Designing a nanobody against a DUF2255 family protein

The target is a DUF2255 family protein from Actinomycetes, possibly a single domain of it, with the sequence: MKELAEQSEIVMWVRRAGGPWTGRPIWVVVTGGEAYVRAAFGARSAWYRVVRGGAQAAIQVGGEVFPARLEAVGDPELIDRVSGCYRAKYALSWPGPVESIVAPEIAVTTMRLRVETSSQAETASQVEIPELPA

The starting nanobody, numbered sequentially along its chain rather than by an antibody scheme, is: QVQLVESGGGLVQPGGSLRLSCAASGFTLSDYLVSWVRQAPGEGFEWVSSINGYGSTFDGDSAKGRFTTSRDDAKNTLYLQMSNLQPEDTGVYYCATYDLDGAPSPPQSWGQGTQVTVSS

Folding the sequences together gives this model.
């Protein structure tokens, strides 16, 4: 959790059942001991659509890869708090992108990111995270 | 091939107006966050304004009340209408897209820029 709060970006991997893993850099914020992400392109974002349709997820922090779950956030008060965290973490360096990511049409894509432990990672379905792209 | 081409810069007197254009090819502008940024000589980049795929615009402090950002989807072209220009607006103006599907980090695509010079 501390590493997530300190990293500017992490790499998030997702896949549909039976499909290939795809990875991308993603902004992450931490508040109340939980991590949150948003789809910077809104609900039409490719990774967001994959996750909303039911997908496996994993995150890469540094050289380590962890299985993860993404859960939609519907609570408006929590969404507003997460927007505040984006401003606090990123606005000095990236004021334009931050104004976009906190816009109402983007804020509704807020997802809680939960890193799974090995006891939560049921069976072999989480075993084979692809190698990092060259 | 993805390209961004800025145009419309030039020399203008203080108080004058210019309209900058950014023509995009190889991708659809309205699918992305797109920004105008500028750089004065010897300075870092300054965010001017942005427009997202939903048409919402966001203005930096330097742009508020003077500049208007718009997009013509039929021409796949971004515009910056600048009015009441002042010498401190002098610089190279770039359009930039944030192509990353998750982190609107550093822009992935930039044009070559167009020079705006405000001088009497």
């Amino acid at each position: 959790m501390k590493e997530l709060a300190e990293q500017s970006e992490i790499v998030m991997w997702v896949r549909r059942a039976g499909g290939p893993w795809t990875g991308r850099p993603i902004w992450v914020v931490v508040t109340g001991g939980e991590a949150y992400v948003r789809a910077a392109f809104g609900a039409r974002s490719a990774w967001y659509r994959v996750v909303r349709g039911g997908a496996q997820a994993a995150i890469q922090v540094g050289g380590e890869v962890f299985p993860a779950r993404l859960e939609a956030v519907g609570d408006p008060e929590l969404i507003d708090r997460v927007s505040g965290c984006y401003r606090a973490k990123y606005a000095l360096s990236w004021p334009g992108p931050v104004e976009s990511i906190v816009a109402p049409e983007i804020a509704v894509t807020t997802m809680r990111l939960r890193v799974e432990t090995s006891s939560q990672a049921e069976t072999a379905s989480q075993v084979e995270i692809p190698e990092l792209p060259a | 091939q993805v390209q961004l081409v800025e145009s419309g810069g030039g020399l203008v007197q203080p108080g004058g107006s210019l309209r900058l254009s950014c023509a995009a090819s190889g991708f659809t502008l309205s699918d992305y966050l797109v920004s105008w940024v500028r750089q004065a000589p010897g300075e870092g980049f300054e965010w001017v304004s942005s427009i997202n795929g939903y048409g919402s615009t966001f203005d930096g402090d330097s742009a508020k009340g003077r500049f208007t950002t718009s997009r013509d989807d039929a021409k796949n072209t971004l515009y910056l209408q600048m009015s009441n220009l002042q010498p401190e607006d002098t610089g190279v103006y770039y359009c930039a897209t944030y192509d990353l599907d998750g982190a609107p980090s550093p822009p992935q695509s930039w044009g070559q820029g167009t020079q705006v010079t405000v001088s009497s």

Every structure and binding outcome described here is a computer prediction, and none has been measured.

Does D101->F, in the binder's CDR3, give the target a stronger partner than the starting design? No, it gives a far weaker one in the prediction. The aspartate hydrogen bonds to the target's S45 and to the backbone of its A46 and W47, and rests against those last two residues. With phenylalanine, the model cannot place the binder with confidence, so there are no new contacts to read. A small carboxylate suits backbone NH groups near the start of a helix, and a bulky ring with no polar atoms probably cannot stand in for it.

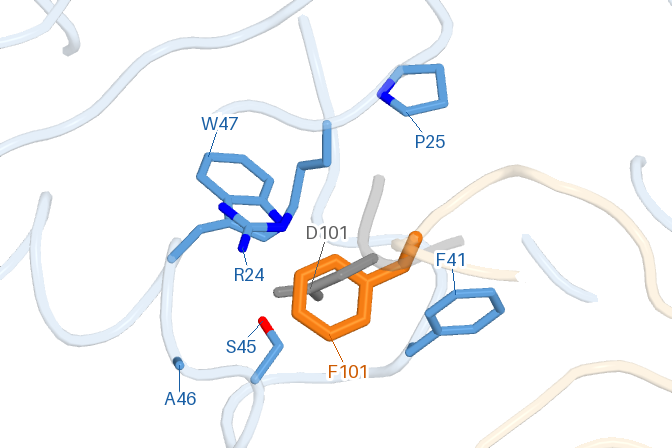
D101->F is shown near target residues S45, A46 and W47, with the old side chain in gray, the new one in orange and the target's residues in blue. Only one of the repeated predictions is pictured each time, with dashes for its possible hydrogen bonds; the text goes by what most predictions agree on, which may be fewer bonds.

Could N52->T, in CDR2, boost binding? No, it is predicted to reduce binding sharply. The binder's N52 hydrogen bonds to the target's E105, which also holds the binder's S56, and the mutant has no dependable docked position. Threonine can donate a hydrogen bond too, but it is shorter and branches next to the backbone, so it may be unable to present a donor where the asparagine does.

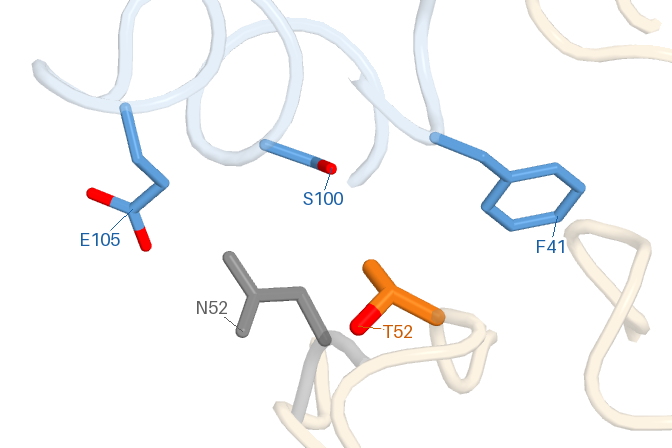
N52->T is shown with target residues F41, S100 and E105.

Is it correct to say that the CDR3 mutant D99->L outperforms the starting design? Correct, it is predicted to bind better. Both aspartate and leucine only graze the target's F41, so the direct contact explains little. The gains appear farther along the loop, where the binder's D101 and G102 form backbone-to-backbone hydrogen bonds with the target's A40 and W27, respectively. Removing a charge beside an aromatic ring may let CDR3 settle more closely. This mutant becomes the best design so far.

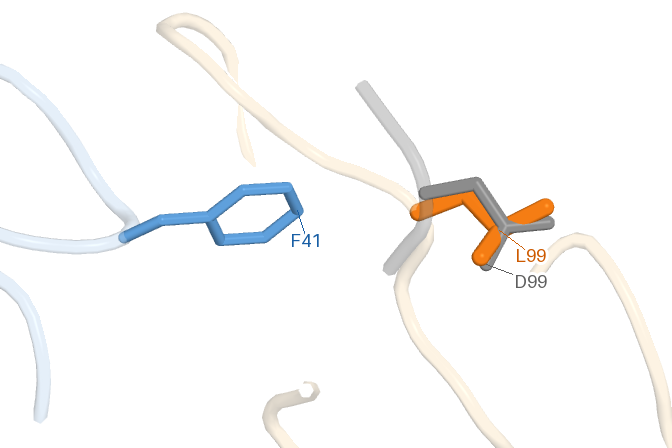
D99->L is shown beside the target's F41.

What is the binding outcome of N52->L? The prediction is a large reduction from the best design so far, again without a trustworthy model of the complex. Leucine is close to asparagine in size but has no side-chain donor to offer the target's E105. Taken with the threonine result, this suggests that the binder needs both the reach and the polarity of the amide here.

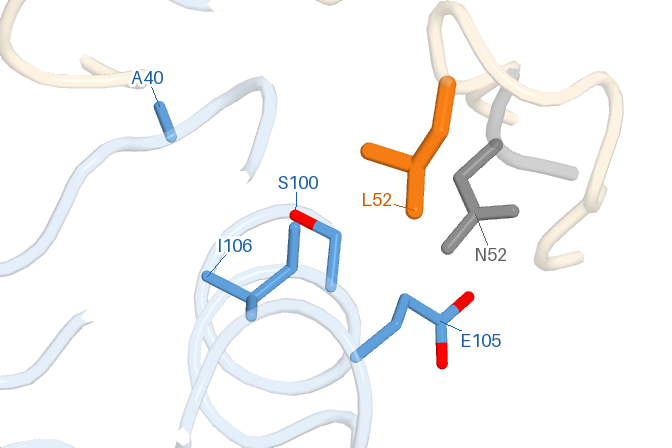
N52->L is shown with target residues S100, E105 and I106.

Would L100->N, in CDR3, give the target a stronger partner than the best design so far? Yes, the model expects a stronger one. The leucine only skims the target's A40 and F41, whereas the asparagine lies against the target's P25. Elsewhere, the binder's Y54 gains a hydrogen bond to the backbone of the target's F41, and the binder's D101 trades its bond to the target's S45 for one to the backbone of A46. A hydrophobic side chain with so little to cover probably contributes little, and a polar one may let the loop sit more comfortably. L100->N is kept alongside D99->L.

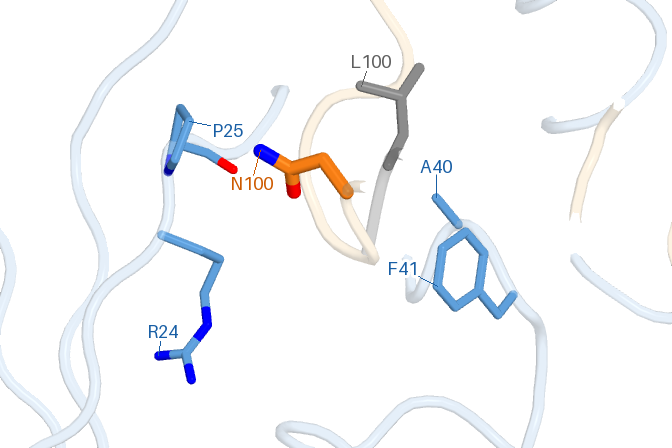
L100->N is shown with target residues P25, A40 and F41.

Could F58->G, in CDR2, strengthen binding? No, it likely reduces binding, according to the model. The phenylalanine covers the target's E99, S100 and A103, while glycine retains only a faint contact with E99. The hydrogen bond from the binder's N52 to the target's E105 also disappears. The ring therefore seems to supply contact surface of its own and to steady the polar contact next door.

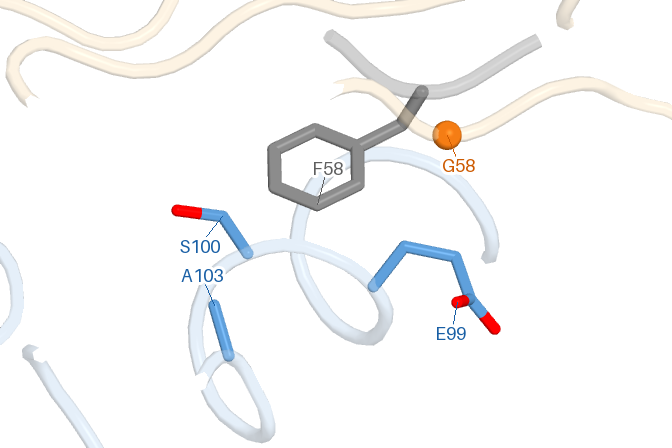
F58->G is shown with target residues E99, S100 and A103.

Does the mutant Y54->L/P104->L/S105->Q outperform the best design so far? No, it is predicted to underperform by a wide margin. In CDR2, Y54 hydrogen bonds to the backbone of the target's F41 and A43 and lies against the target's G42, E105 and I106. Leucine keeps only the contact with E105. In CDR3, L104 touches the same target residues as the proline, W27, A40 and P97. Q105 bonds to and leans on the target's E9, giving up the serine's bond to W27 and its contact with W94. The binder's L33 also loses the target's P97.

Losing the tyrosine's hydroxyl and ring is a plausible cause, but so is losing the proline's stiffening of the loop. With all three mutations made together, none can be singled out.

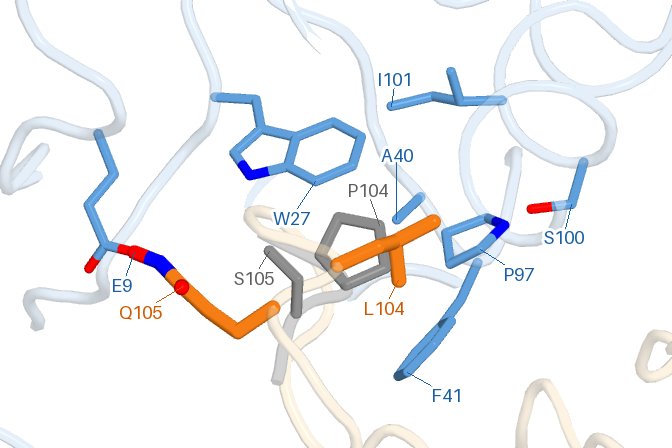
P104->L/S105->Q is shown with target residues E9, W27, A40 and P97.

What happens to binding with G53->A, in CDR2? The model predicts a reduction. The glycine's backbone hydrogen bonds to the target's R44, whereas alanine only brushes that residue, and the binder's neighboring Y54 comes away from the target's I106. Glycine allows backbone angles that other residues resist, so even a methyl group may shift this turn.

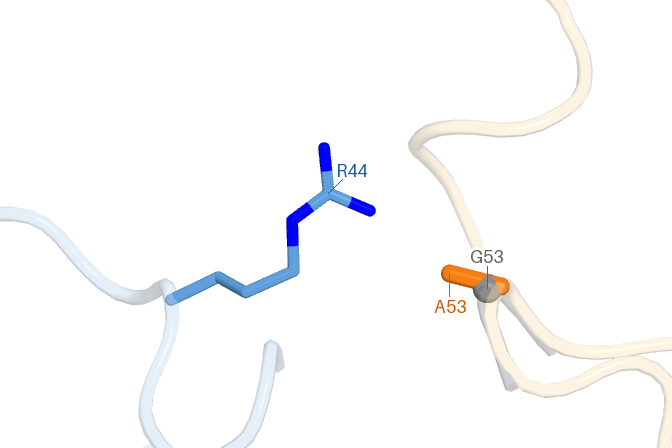
G53->A is shown beside the target's R44.

Does D101->N make a stronger partner for the target than the best design so far? No, it makes a weaker one in the model. By this point the binder's aspartate bonds to the backbone of the target's A40, A46 and W47 and nestles against the target's F41, S45 and W47. Asparagine keeps only the contact with F41. The binder's L33 picks up the target's F41, but the binder's Y54 loses its bond to that residue's backbone. Since asparagine has nearly the same shape as aspartate, the charge and the pair of accepting oxygens probably matter, which also fits the larger predicted loss with phenylalanine.

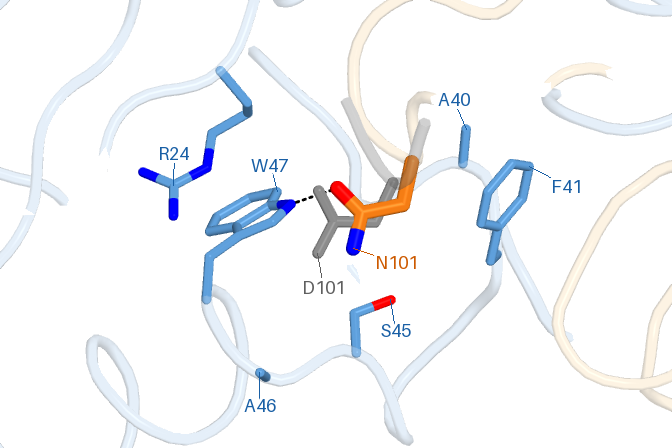
D101->N is shown with target residues A40, F41, S45, A46 and W47.

Could L33->F, in CDR1, boost binding? No, binding is expected to fall steeply. Leucine sits against the target's P97 and S100, and phenylalanine keeps both and adds G96, while the binder's Y54 loses the target's I106. The contacts alone hardly account for so large a drop. One possibility is that the rigid ring fits this helical surface less well and nudges the neighboring loop.

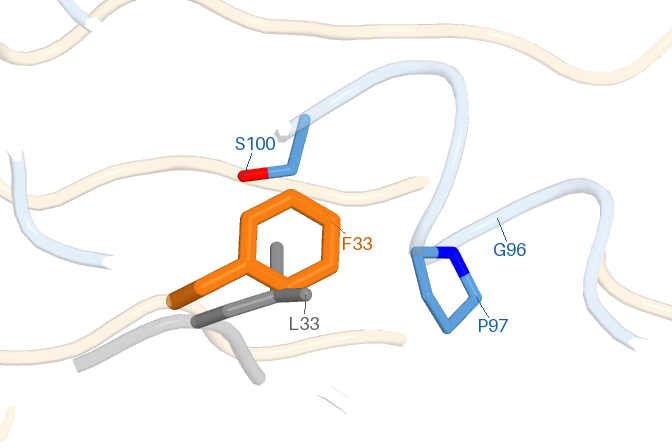
L33->F is shown with target residues G96, P97 and S100.

Is it correct that G102->L, in CDR3, outperforms the best design so far? Incorrect, its predicted binding is weaker. The leucine preserves the backbone bond to the target's W27 and adds contacts with the target's R24, I26 and W47. The binder also gains bonds from N100 to the backbone of the target's P25 and from D101 to the target's S45, and its L33 reaches the target's F41. However, D101 loses its bond to the backbone of the target's A46 and one to the target's W47, and the binder's Y54 loses its bond to the target's F41. Making room for a side chain seems to unsettle the aspartate next door, at a cost the new contacts do not repay.

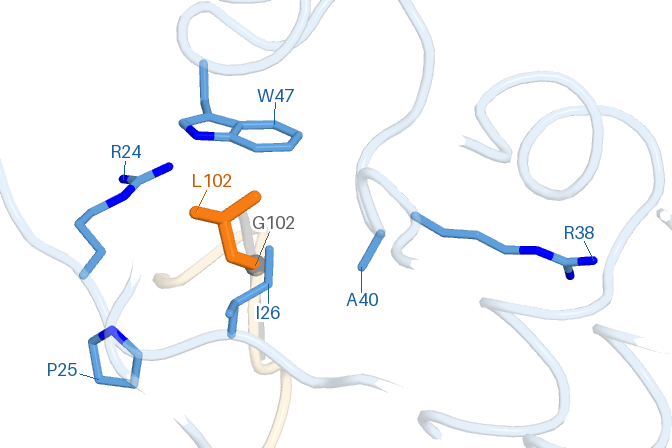
G102->L is shown with target residues R24, I26 and W47.

What is the outcome of L33->N? It is a large reduction in predicted binding. Asparagine forms a hydrogen bond to the backbone of the target's A40 but abandons the leucine's contacts with the target's P97 and S100. The binder's Y54 also loses its bond to the target's F41 and its contact with I106. With both a larger ring and a similarly sized amide faring badly, this position appears to need a nonpolar side chain of about leucine's size.

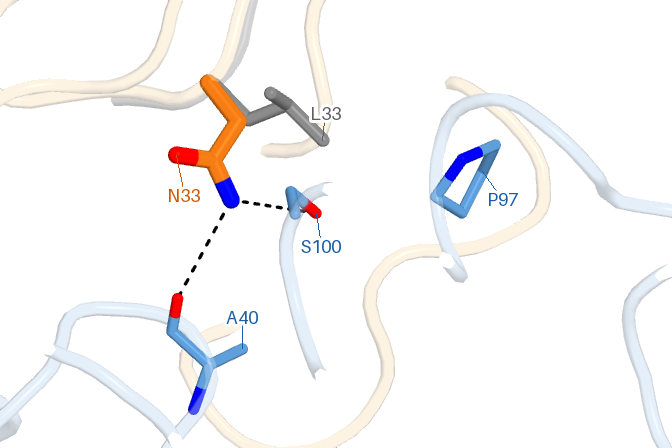
L33->N is shown with target residues A40, P97 and S100.

Would S105->E give the target a stronger partner than the best design so far? No, the model rates the two as about equivalent. The binder's serine bonds to the target's W27 and touches W94, while glutamate bonds to and lies against both tryptophans. Meanwhile, the binder's A103 loses contact with the target's E9. The gain and loss may cancel, and the added negative charge near E9 may carry a cost of its own. The serine stays.

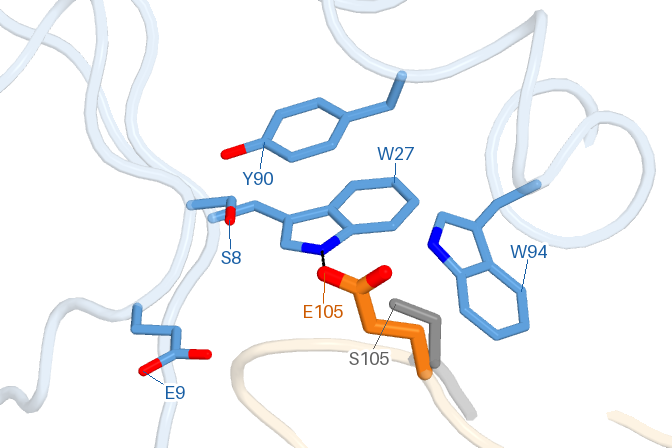
S105->E is shown with target residues E9, W27 and W94.

Could G53->A/Y98->W/P106->K boost binding? Yes, the prediction is that it does. In CDR3, Y98 rests on the target's P97 alone, whereas tryptophan spans the target's F41, W94 and P97. The binder's framework residues V37 and F45 now meet the target's W94, and its L33 reaches the target's F41. There are losses as well: A53 gives up the backbone bond to the target's R44, K106 only grazes W94 where proline sat against it, and the binder's S105 leaves W94. The binder's Y54 and D101 lose their bonds to the backbone of the target's F41 and A46, respectively.

A larger hydrophobic cluster around the new tryptophan is a tempting explanation, especially as G53->A alone was unfavorable, but this mutant cannot apportion the credit. All three mutations are carried forward.

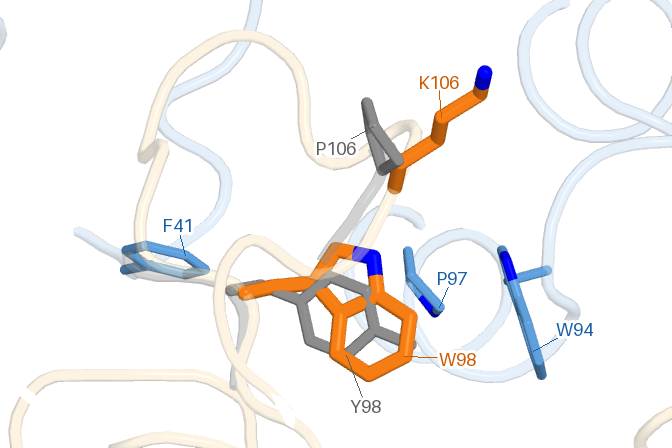
Y98->W/P106->K is shown with target residues F41, W94 and P97.

Does the reversion W98->Y outperform this new best design so far? No, it is predicted to underperform. Tyrosine again touches only the target's P97, and the binder loses the contacts of V37 and F45 with the target's W94 and of L33 with the target's F41. Regained contacts, from the binder's W47, D101 and S105 to the target's E99, A46 and W94 respectively, do not make up the difference. Because only position 98 changes, the tryptophan earns credit of its own, probably because its broad ring system bridges the target's aromatic residues. The part played by P106->K remains unknown.

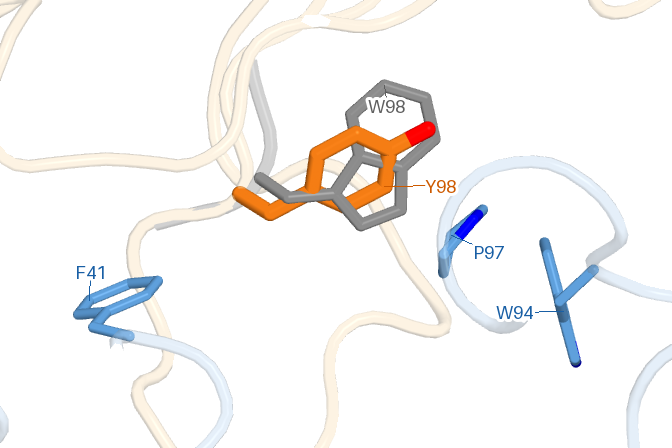
W98->Y is shown with target residues F41, W94 and P97.

The best design overall carries G53->A/Y98->W/D99->L/L100->N/P106->K. It is predicted to bind far better than the starting design, with moderate confidence in the modelled interface. Its sequence is: QVQLVESGGGLVQPGGSLRLSCAASGFTLSDYLVSWVRQAPGEGFEWVSSINAYGSTFDGDSAKGRFTTSRDDAKNTLYLQMSNLQPEDTGVYYCATWLNDGAPSKPQSWGQGTQVTVSS

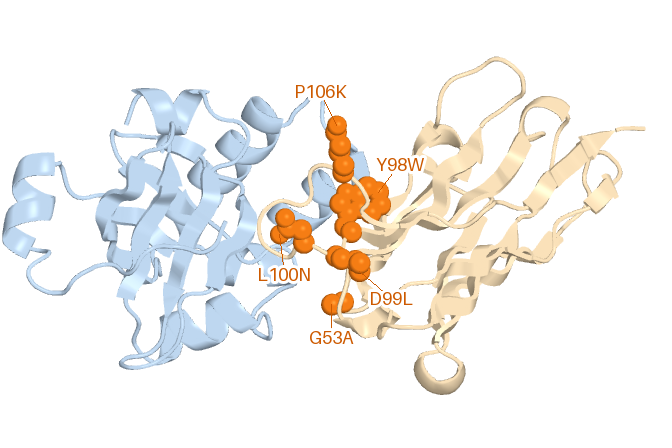
The whole final complex is shown with the target in pale blue, the binder in pale orange and the side chains that differ from the start as orange spheres.

For this target, the predictions favor a binder that covers the hydrophobic patch formed by the target's F41, W94 and P97. A tryptophan at binder position 98 and a leucine at 33 suit it, joined by the framework's V37, F45, W47 and W110 against the target's W94. Beside that patch, an aromatic ring at binder position 58 covers the target's E99, S100 and A103.

The predictions also favor precise polar contacts. The binder's D101 offers a carboxylate to the target's S45 to W47 segment, and an asparagine at binder position 52 donates a hydrogen bond to the target's E105. CDR3 does best with glycine at 102, within a stretch that pairs backbone to backbone with the target's A40, W27 and P25, and it prefers leucine to aspartate at 99 and asparagine to leucine at 100. The binder's Y54, against the target's G42, A43, E105 and I106, and its D31, in a salt bridge with the target's R44, also take part, though neither is tested alone. Binder position 105 accepts serine or glutamate about equally.

The predictions argue against removing the charge at binder position 101, shortening or losing the amide at 52, stripping the ring from 58, adding bulk at 102, or making 33 larger or polar. Alanine at 53 is unfavorable by itself, despite its place in the final design. Extra contacts alone are a poor guide here, since several mutants touch more of the target and are still predicted to bind no better.